The target was a bacterial winged helix-turn-helix transcriptional regulator.

Target sequence: MKVKDNCWCNKQASEEILELESFLKIIADKNRLRIVCFLDKKGETCVCDIFKNLELSQNLTSHHLKKLRDAFLLDERKEGVFVFYSINRREFKKQEDLLRKIILNKK

Starting binder sequence: MSNILKSLAIALLKAFKKMTKDPDIDDIIDKIEKAIKKGKKEEIKKQFEKFESKFPSDSSLAKIIKKVIKILIEVKFEEQ

The predicted pose of the binder on its target:
Amino acid sequence: MKVKDNCWCNKQASEEILELESFLKIIADKNRLRIVCFLDKKGETCVCDIFKNLELSQNLTSHHLKKLRDAFLLDERKEGVFVFYSINRREFKKQEDLLRKIILNKK
Amino acid sequence: MSNILKSLAIALLKAFKKMTKDPDIDDIIDKIEKAIKKGKKEEIKKQFEKFESKFPSDSSLAKIIKKVIKILIEVKFEEQ
Repeated sequence: MKVKDNCWCNKQASEEILELESFLKIIADKNRLRIVCFLDKKGETCVCDIFKNLELSQNLTSHHLKKLRDAFLLDERKEGVFVFYSINRREFKKQEDLLRKIILNKK
Repeated sequence: MSNILKSLAIALLKAFKKMTKDPDIDDIIDKIEKAIKKGKKEEIKKQFEKFESKFPSDSSLAKIIKKVIKILIEVKFEEQ
């Protein structure tokens, strides 16, 4: 089992592989990708405008926003009764760097 | 197009090319990467259709690439 032998020697690399895998599972959803694309272009947006613009139900939109927030891909800000979401660009950059480091093995 | 998804798609395509090492797939991937960098959604769609027809969807990486690229080419129709 080559994978098992390689994993024994580097605890830090194993944690980074698991982190990257978790990120990819979160982002590999059509509706979560649509939310990310929308927020990347529009900037900080309230929940109401997000589900209306994407033509998703409020419940489905809130579900996906929670998944993205809990994965630290979105920042949440509350202002009175309104909830706003924006891209955590630093976390996305971190994950892209992990992809390059672990999978691409590039300079 | 979304800069985050664009950057992610390019990184995923480079990983896929490195893992498969198939000259026919490499050519399609290179054309997709160039089209993404230039923001040419119709060219992305054309080359991506070739990618889908040539490669089975069962690979975990291929499935992620397909989802990211499909959102990239659909964003044009949703951005009015």

Nothing here was measured: all structures and effects on binding are computed predictions.

## Variant 1: E78R

The complex with the binder bearing E78R was predicted to be about as tight as the starting one. Neither glutamate nor arginine at this helix 4 position made steady contact with the target, which may explain why reversing the charge mattered so little. The starting design remained the current lead.

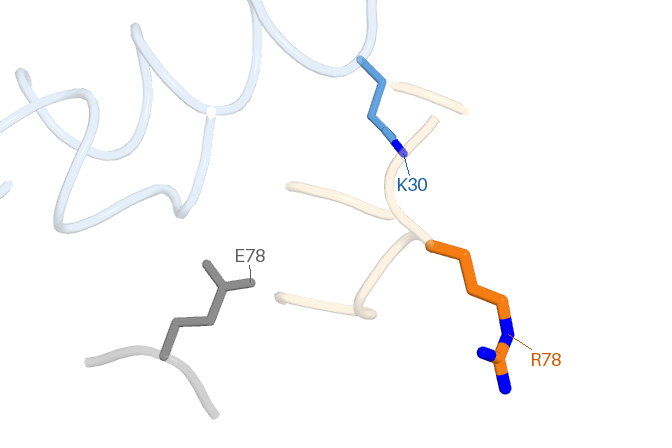
E78R near target K30, with the old binder laid onto the new pose, the old side chain gray, the new one orange and the target residue blue. Each close-up shows one of several predicted models, with close polar atoms joined by dashes; the description keeps to bonds found in a majority of the models.

## Variant 2: A11L

The binder was changed by A11L, and a large enhancement of predicted binding followed. Alanine in helix 1 had touched only target L99, whereas leucine also reached E96 and R100. The larger nonpolar side chain probably filled space against the carbon-rich stems of those charged residues. This variant became the current lead.

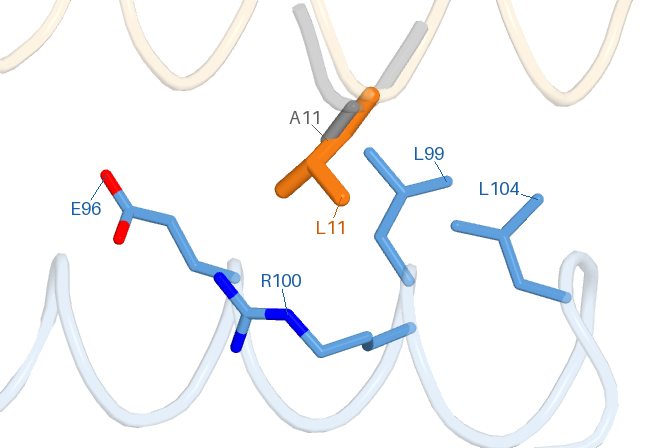
A11L with target E96, L99, R100 and L104.

## Variant 3: N3D

N3D was predicted to disfavor complex formation. This loop residue kept its backbone hydrogen bond to target D40, so its own contacts did not explain the decline. Repulsion between the new aspartate and D40 is one possibility. The swap was dropped.

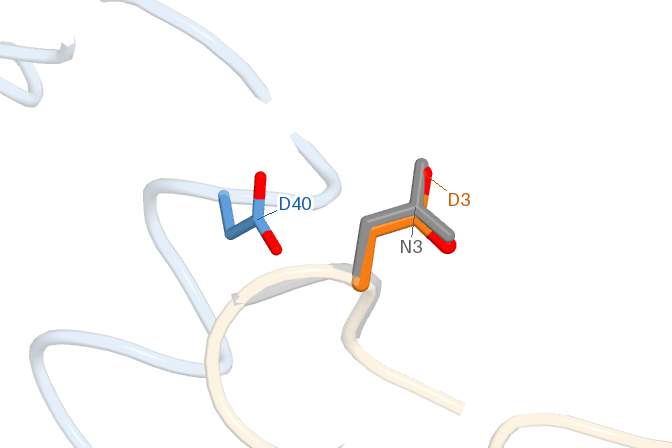
N3D beside target D40.

## Variant 4: L12F, V75L, E78Y

With L12F, V75L and E78Y, the modelled complex was about as tight as with the current lead. The pose shifted. In helix 1, F12 added target L24 and I27 to the existing L99 contact. In helix 4, position 75 traded target C37 and K41 for K30, L33 and R34, and position 78 lost a glancing touch with K41. Gains and losses may have cancelled, and no swap was kept.

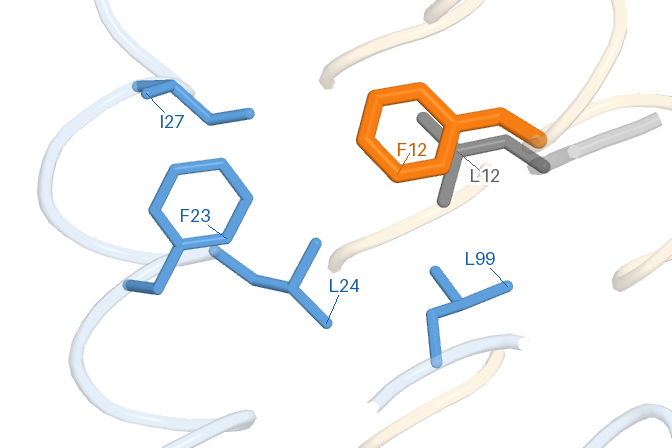
L12F among target F23, L24, I27 and L99.

## Variant 5: L11N, K67I, I71Q

The binder received L11N, K67I and I71Q, and predicted binding was greatly impaired. N11 lost target E96 and R100, I67 rested against target A28 without lysine's hydrogen bond to its backbone, and Q71 lost target K30 and C37. Polar amides probably suited these packing sites poorly, though no single swap could be blamed. All were discarded.

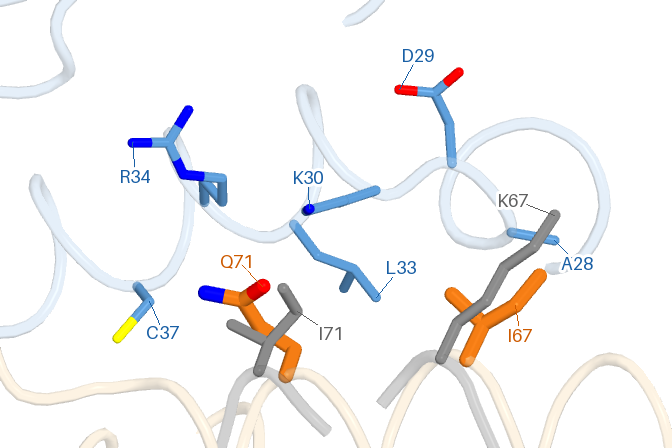
I71Q and K67I with target A28, D29, K30, L33, R34 and C37.

## Variant 6: I4Y, S7H, I71W

Together, I4Y, S7H and I71W disfavored complex formation in the model. Y4 kept target F92 and reached E96 but left V36, D40 and I87. Position 7 moved its hydrogen bond from target E96 to R100. W71 kept target K30 but exchanged L33, R34 and C37 for A28 and D29. The pose shifted, perhaps to accommodate the bulky rings, and the current lead stood.

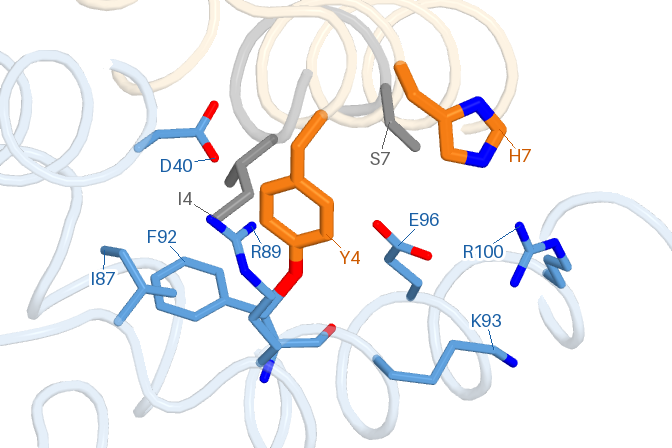
I4Y and S7H near target D40, I87, F92, E96 and R100.

## Variant 7: V68T

The complex with the binder bearing V68T was predicted to be tighter than with the current lead. Valine in helix 4 had leaned on target L33; in a shifted pose, threonine met L24 and I27. Binder L8 gained target F23 and F92, and binder L12 gained target L24. Threonine is similar to valine in size but more polar, and the benefit may have come from the resettling of the whole binder. V68T joined A11L in the current lead.

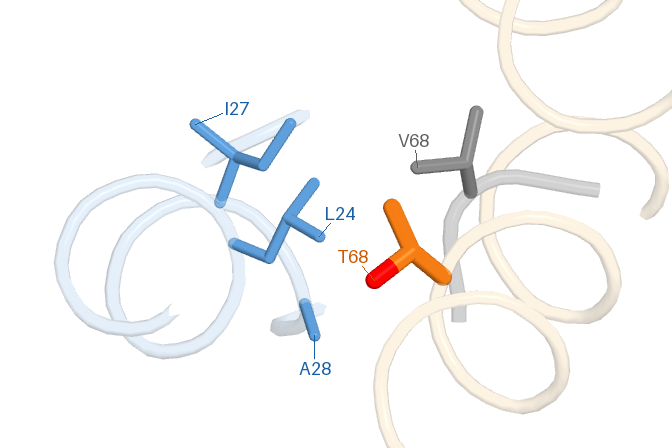
V68T with target L24, I27 and A28, the old binder laid onto the new pose.

## Variant 8: I71T

The binder was changed by I71T, with no net effect on predicted binding. Threonine touched target A28, D29, K30 and L33, just as isoleucine had in the new pose. A smaller side chain with the same branching near the backbone apparently sufficed. The current lead kept I71.

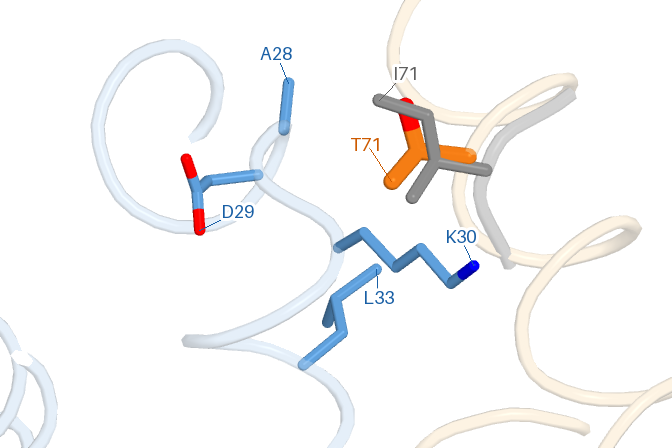
I71T against target A28, D29, K30 and L33.

## Variant 9: L11I, L12I, L61Q

L11I, L12I and L61Q were predicted to strongly disfavor complex formation. I11 lost target E96 and I103, while I12 retained target L24 and L99. In helix 4, L61 had lain against target L20 and E21, with a backbone hydrogen bond to E21, but glutamine only grazed I17. Poorer packing at binder positions 11 and 61 was a plausible cause. The set was rejected.

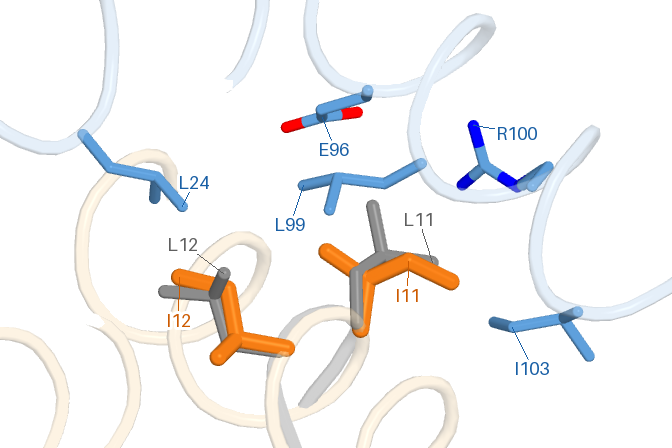
L11I and L12I with target L24, E96, L99, R100 and I103.

## Variant 10: K6V, K14E, E78I

With K6V, K14E and E78I, the computed complex was tighter than with the current lead. Position 6 had no steady target contact before or after, and position 14 stayed against target I103. I78 gave up the salt bridge that E78 had by then formed with target K30, but binder E79 took it over, and binder I4 gained target R89. These contacts did not clearly explain the improvement or single out a swap. All three entered the current lead.

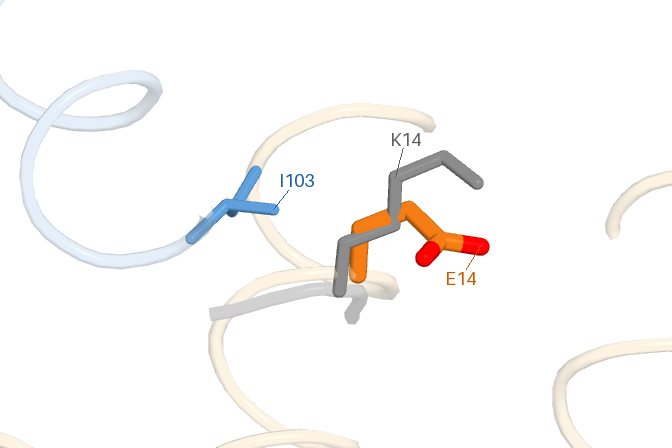
K14E beside target I103.

## Variant 11: L8E, L11M, I64M

The binder took on L8E, L11M and I64M, and predicted binding suffered. E8 lost leucine's contact with target F23 and sat close to the like-charged target E96. M11 exchanged target E96 for L104, and M64 added target E21 to L24 and K25. Replacing nonpolar packing with charge repulsion probably hurt, although L8E was not tested alone. The current lead was unchanged.

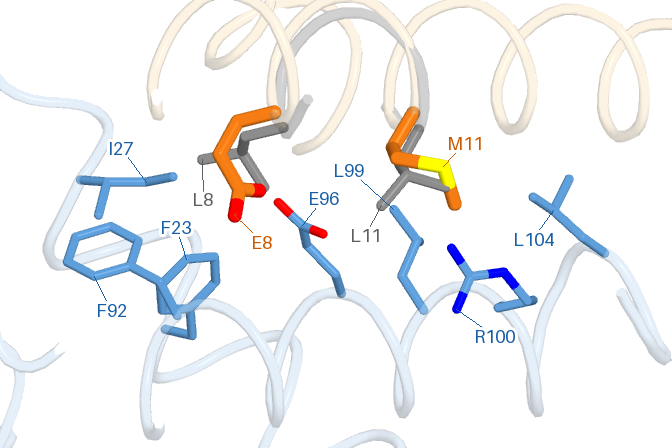
L11M and L8E among target F23, E96, L99, R100 and L104.

## Variant 12: I4Y, L11N, T68I

I4Y, L11N and T68I disfavored complex formation in the prediction. Y4 formed a hydrogen bond to the backbone of target F92 and touched E96, but left D40, I87 and R89. N11 touched only target L104, abandoning E96, L99 and R100. I68 kept target L24 and I27 and added A28. The helix 1 losses seemed the likelier cause, and none of the swaps was retained.

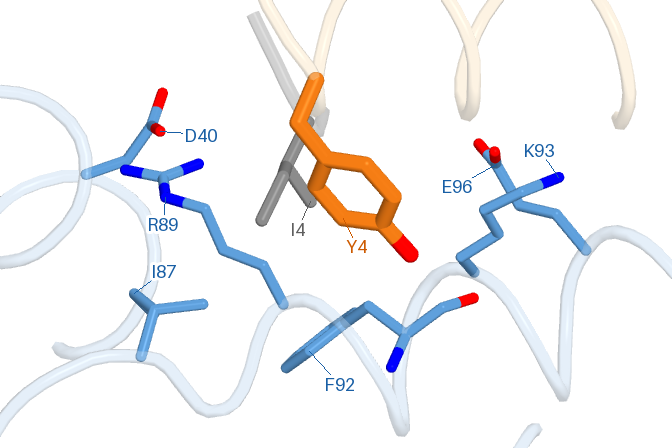
I4Y with target D40, I87, R89, F92, K93 and E96.

## Variant 13: I4L

The complex with the binder bearing I4L was predicted to differ little in strength from that of the current lead. Leucine lost target R89 but preserved the backbone hydrogen bond to D40 and the packing against D40, I87 and F92. The site apparently accepted either aliphatic shape, and I4 stayed.

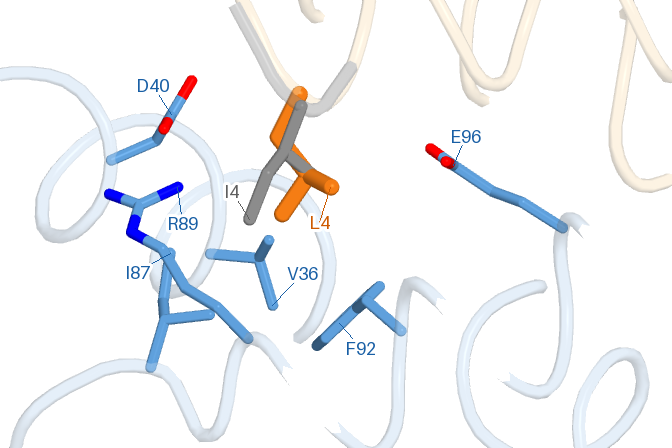
I4L among target V36, D40, I87, R89, F92 and E96.

## Variant 14: M1S, S7R, I64V

The binder was altered by M1S, S7R and I64V, and no net change in computed binding followed. S1 lost a faint contact with target D40, R7 replaced a hydrogen bond to target E96 with a salt bridge, and V64 still met target L24 and K25. Salt bridges often add little because charged groups must shed water to pair, which may have applied here. The swaps were left out.

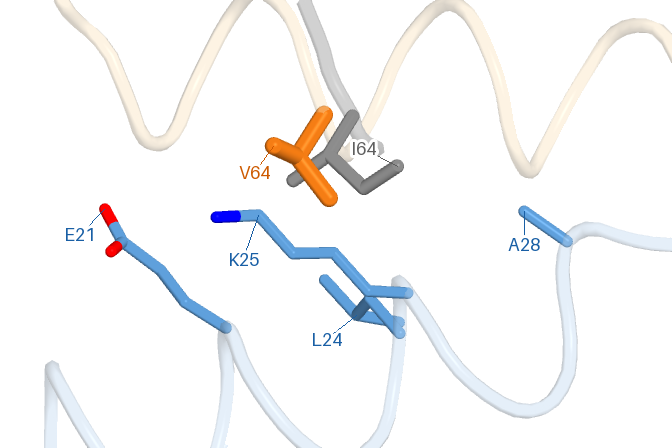
I64V with target E21, L24, K25 and A28.

## Variant 15: M1S

M1S alone was predicted to leave complex formation essentially unaffected. Methionine had brushed target D40, and serine only skimmed D40, K41 and R89. This end of the binder seemed to contribute little either way, and the current lead kept M1.

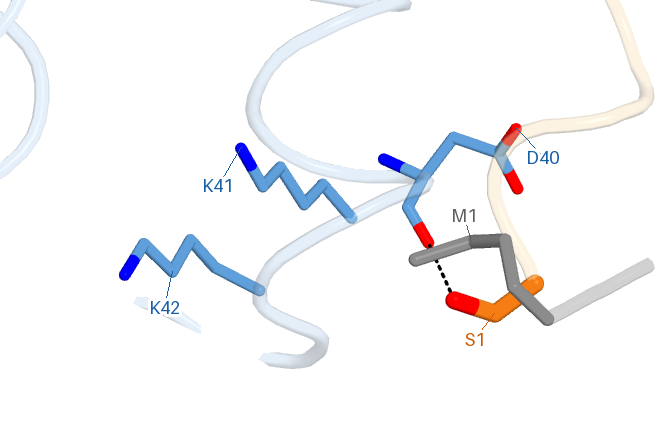
M1S near target D40, K41 and K42.

## Variant 16: L11I, S60I, L61T

With L11I, S60I and L61T, the modelled complex was looser than with the current lead. I11 kept target E96, L99 and R100. I60, lacking a hydroxyl, lost serine's hydrogen bond to target E21. T61 hydrogen-bonded to target E21 but lost leucine's packing against I17 and E21. This suggested a poorer fit of helix 4, without excluding a cost from L11I. The set was dropped.

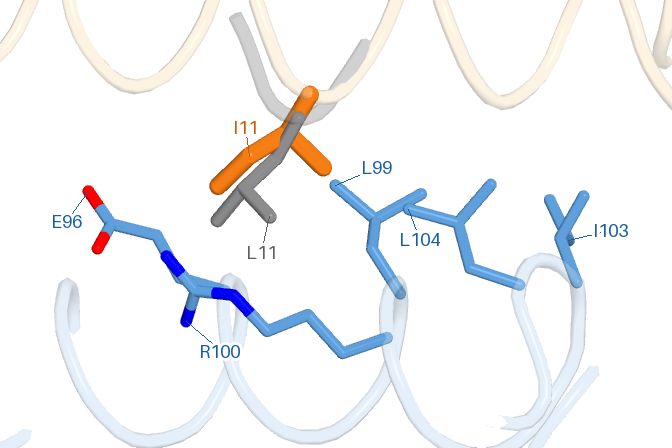
L11I with target E96, L99, R100, I103 and L104.

## Variant 17: E79M

The binder was changed by E79M, and predicted binding stayed about level. Methionine lay against target K30 where glutamate had formed a salt bridge. Packing along the lysine's carbon chain may have offset the lost charge pair. The current lead retained E79.

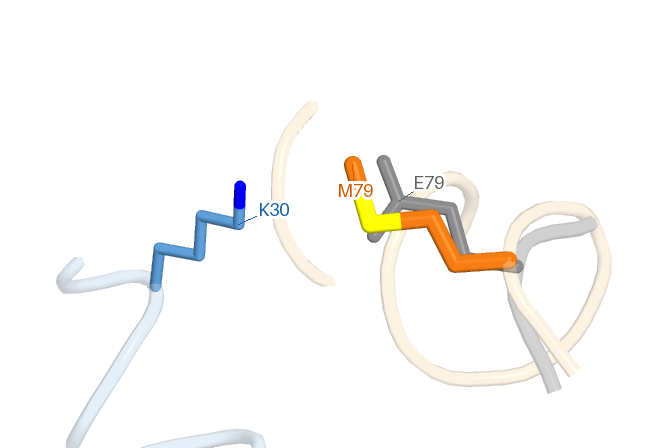
E79M beside target K30.

## Variant 18: I4M, L12F, K67D

I4M, L12F and K67D were computed to disfavor complex formation. M4 lost target R89 and the backbone hydrogen bond to D40, F12 kept target L24 and L99, and D67 lost target A28. Binder S7 also lost its hydrogen bond to target E96, and binder L8 left target F23. These scattered losses may have added up, and the swaps were discarded.

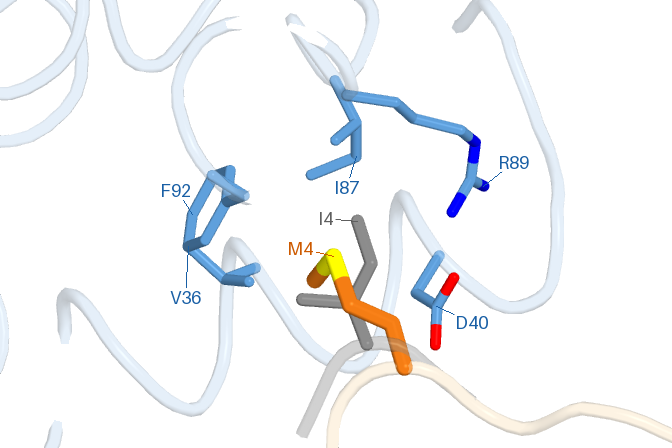
I4M among target V36, D40, I87, R89 and F92.

## The resulting design

The best design overall was variant 10, carrying K6V, A11L, K14E, V68T and E78I. Its predicted binding was far better than that of the starting design, and its interface was modelled with confidence.

Final binder sequence: MSNILVSLAILLLEAFKKMTKDPDIDDIIDKIEKAIKKGKKEEIKKQFEKFESKFPSDSSLAKIIKKTIKILIEVKFIEQ

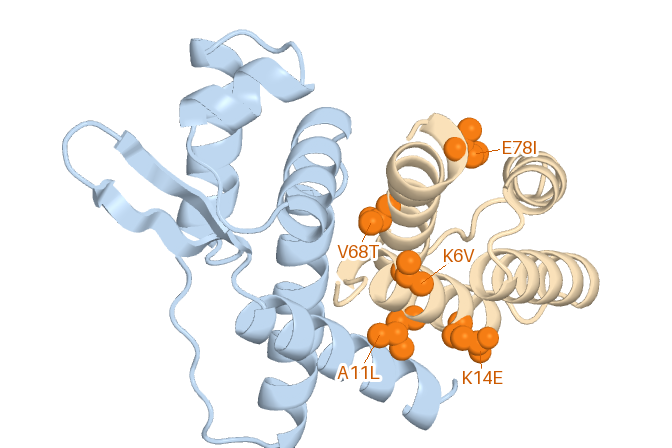
The whole final complex, with the target pale blue, the binder pale orange and the side chains that differ from the start as orange spheres.

## What the predictions favored

The predictions favored a largely nonpolar face built from binder helices 1 and 4. In helix 1, the clearest preference was for leucine at position 11, against target E96, L99 and R100. Position 4 accepted isoleucine or leucine against target D40, I87 and F92, while binder L8 and L12 covered target F23, L24 and L99.

In helix 4, threonine was favored over valine at position 68, beside target L24 and I27. The best design also kept a hydrogen-bonding serine at 60 and a leucine at 61, both by target E21. Position 71 accepted isoleucine or threonine, and position 79 glutamate or methionine, near target K30. K6V, K14E and E78I helped as a group, with their separate roles unresolved.

The predictions argued against acidic side chains at binder positions 3 and 8, near target D40 and E96. They also disfavored variants with tyrosine at 4, with asparagine, isoleucine or methionine at 11, with polar residues at 61, or without lysine at 67. Of these, only N3D was tested alone, so the rest are cautions inferred from combined swaps.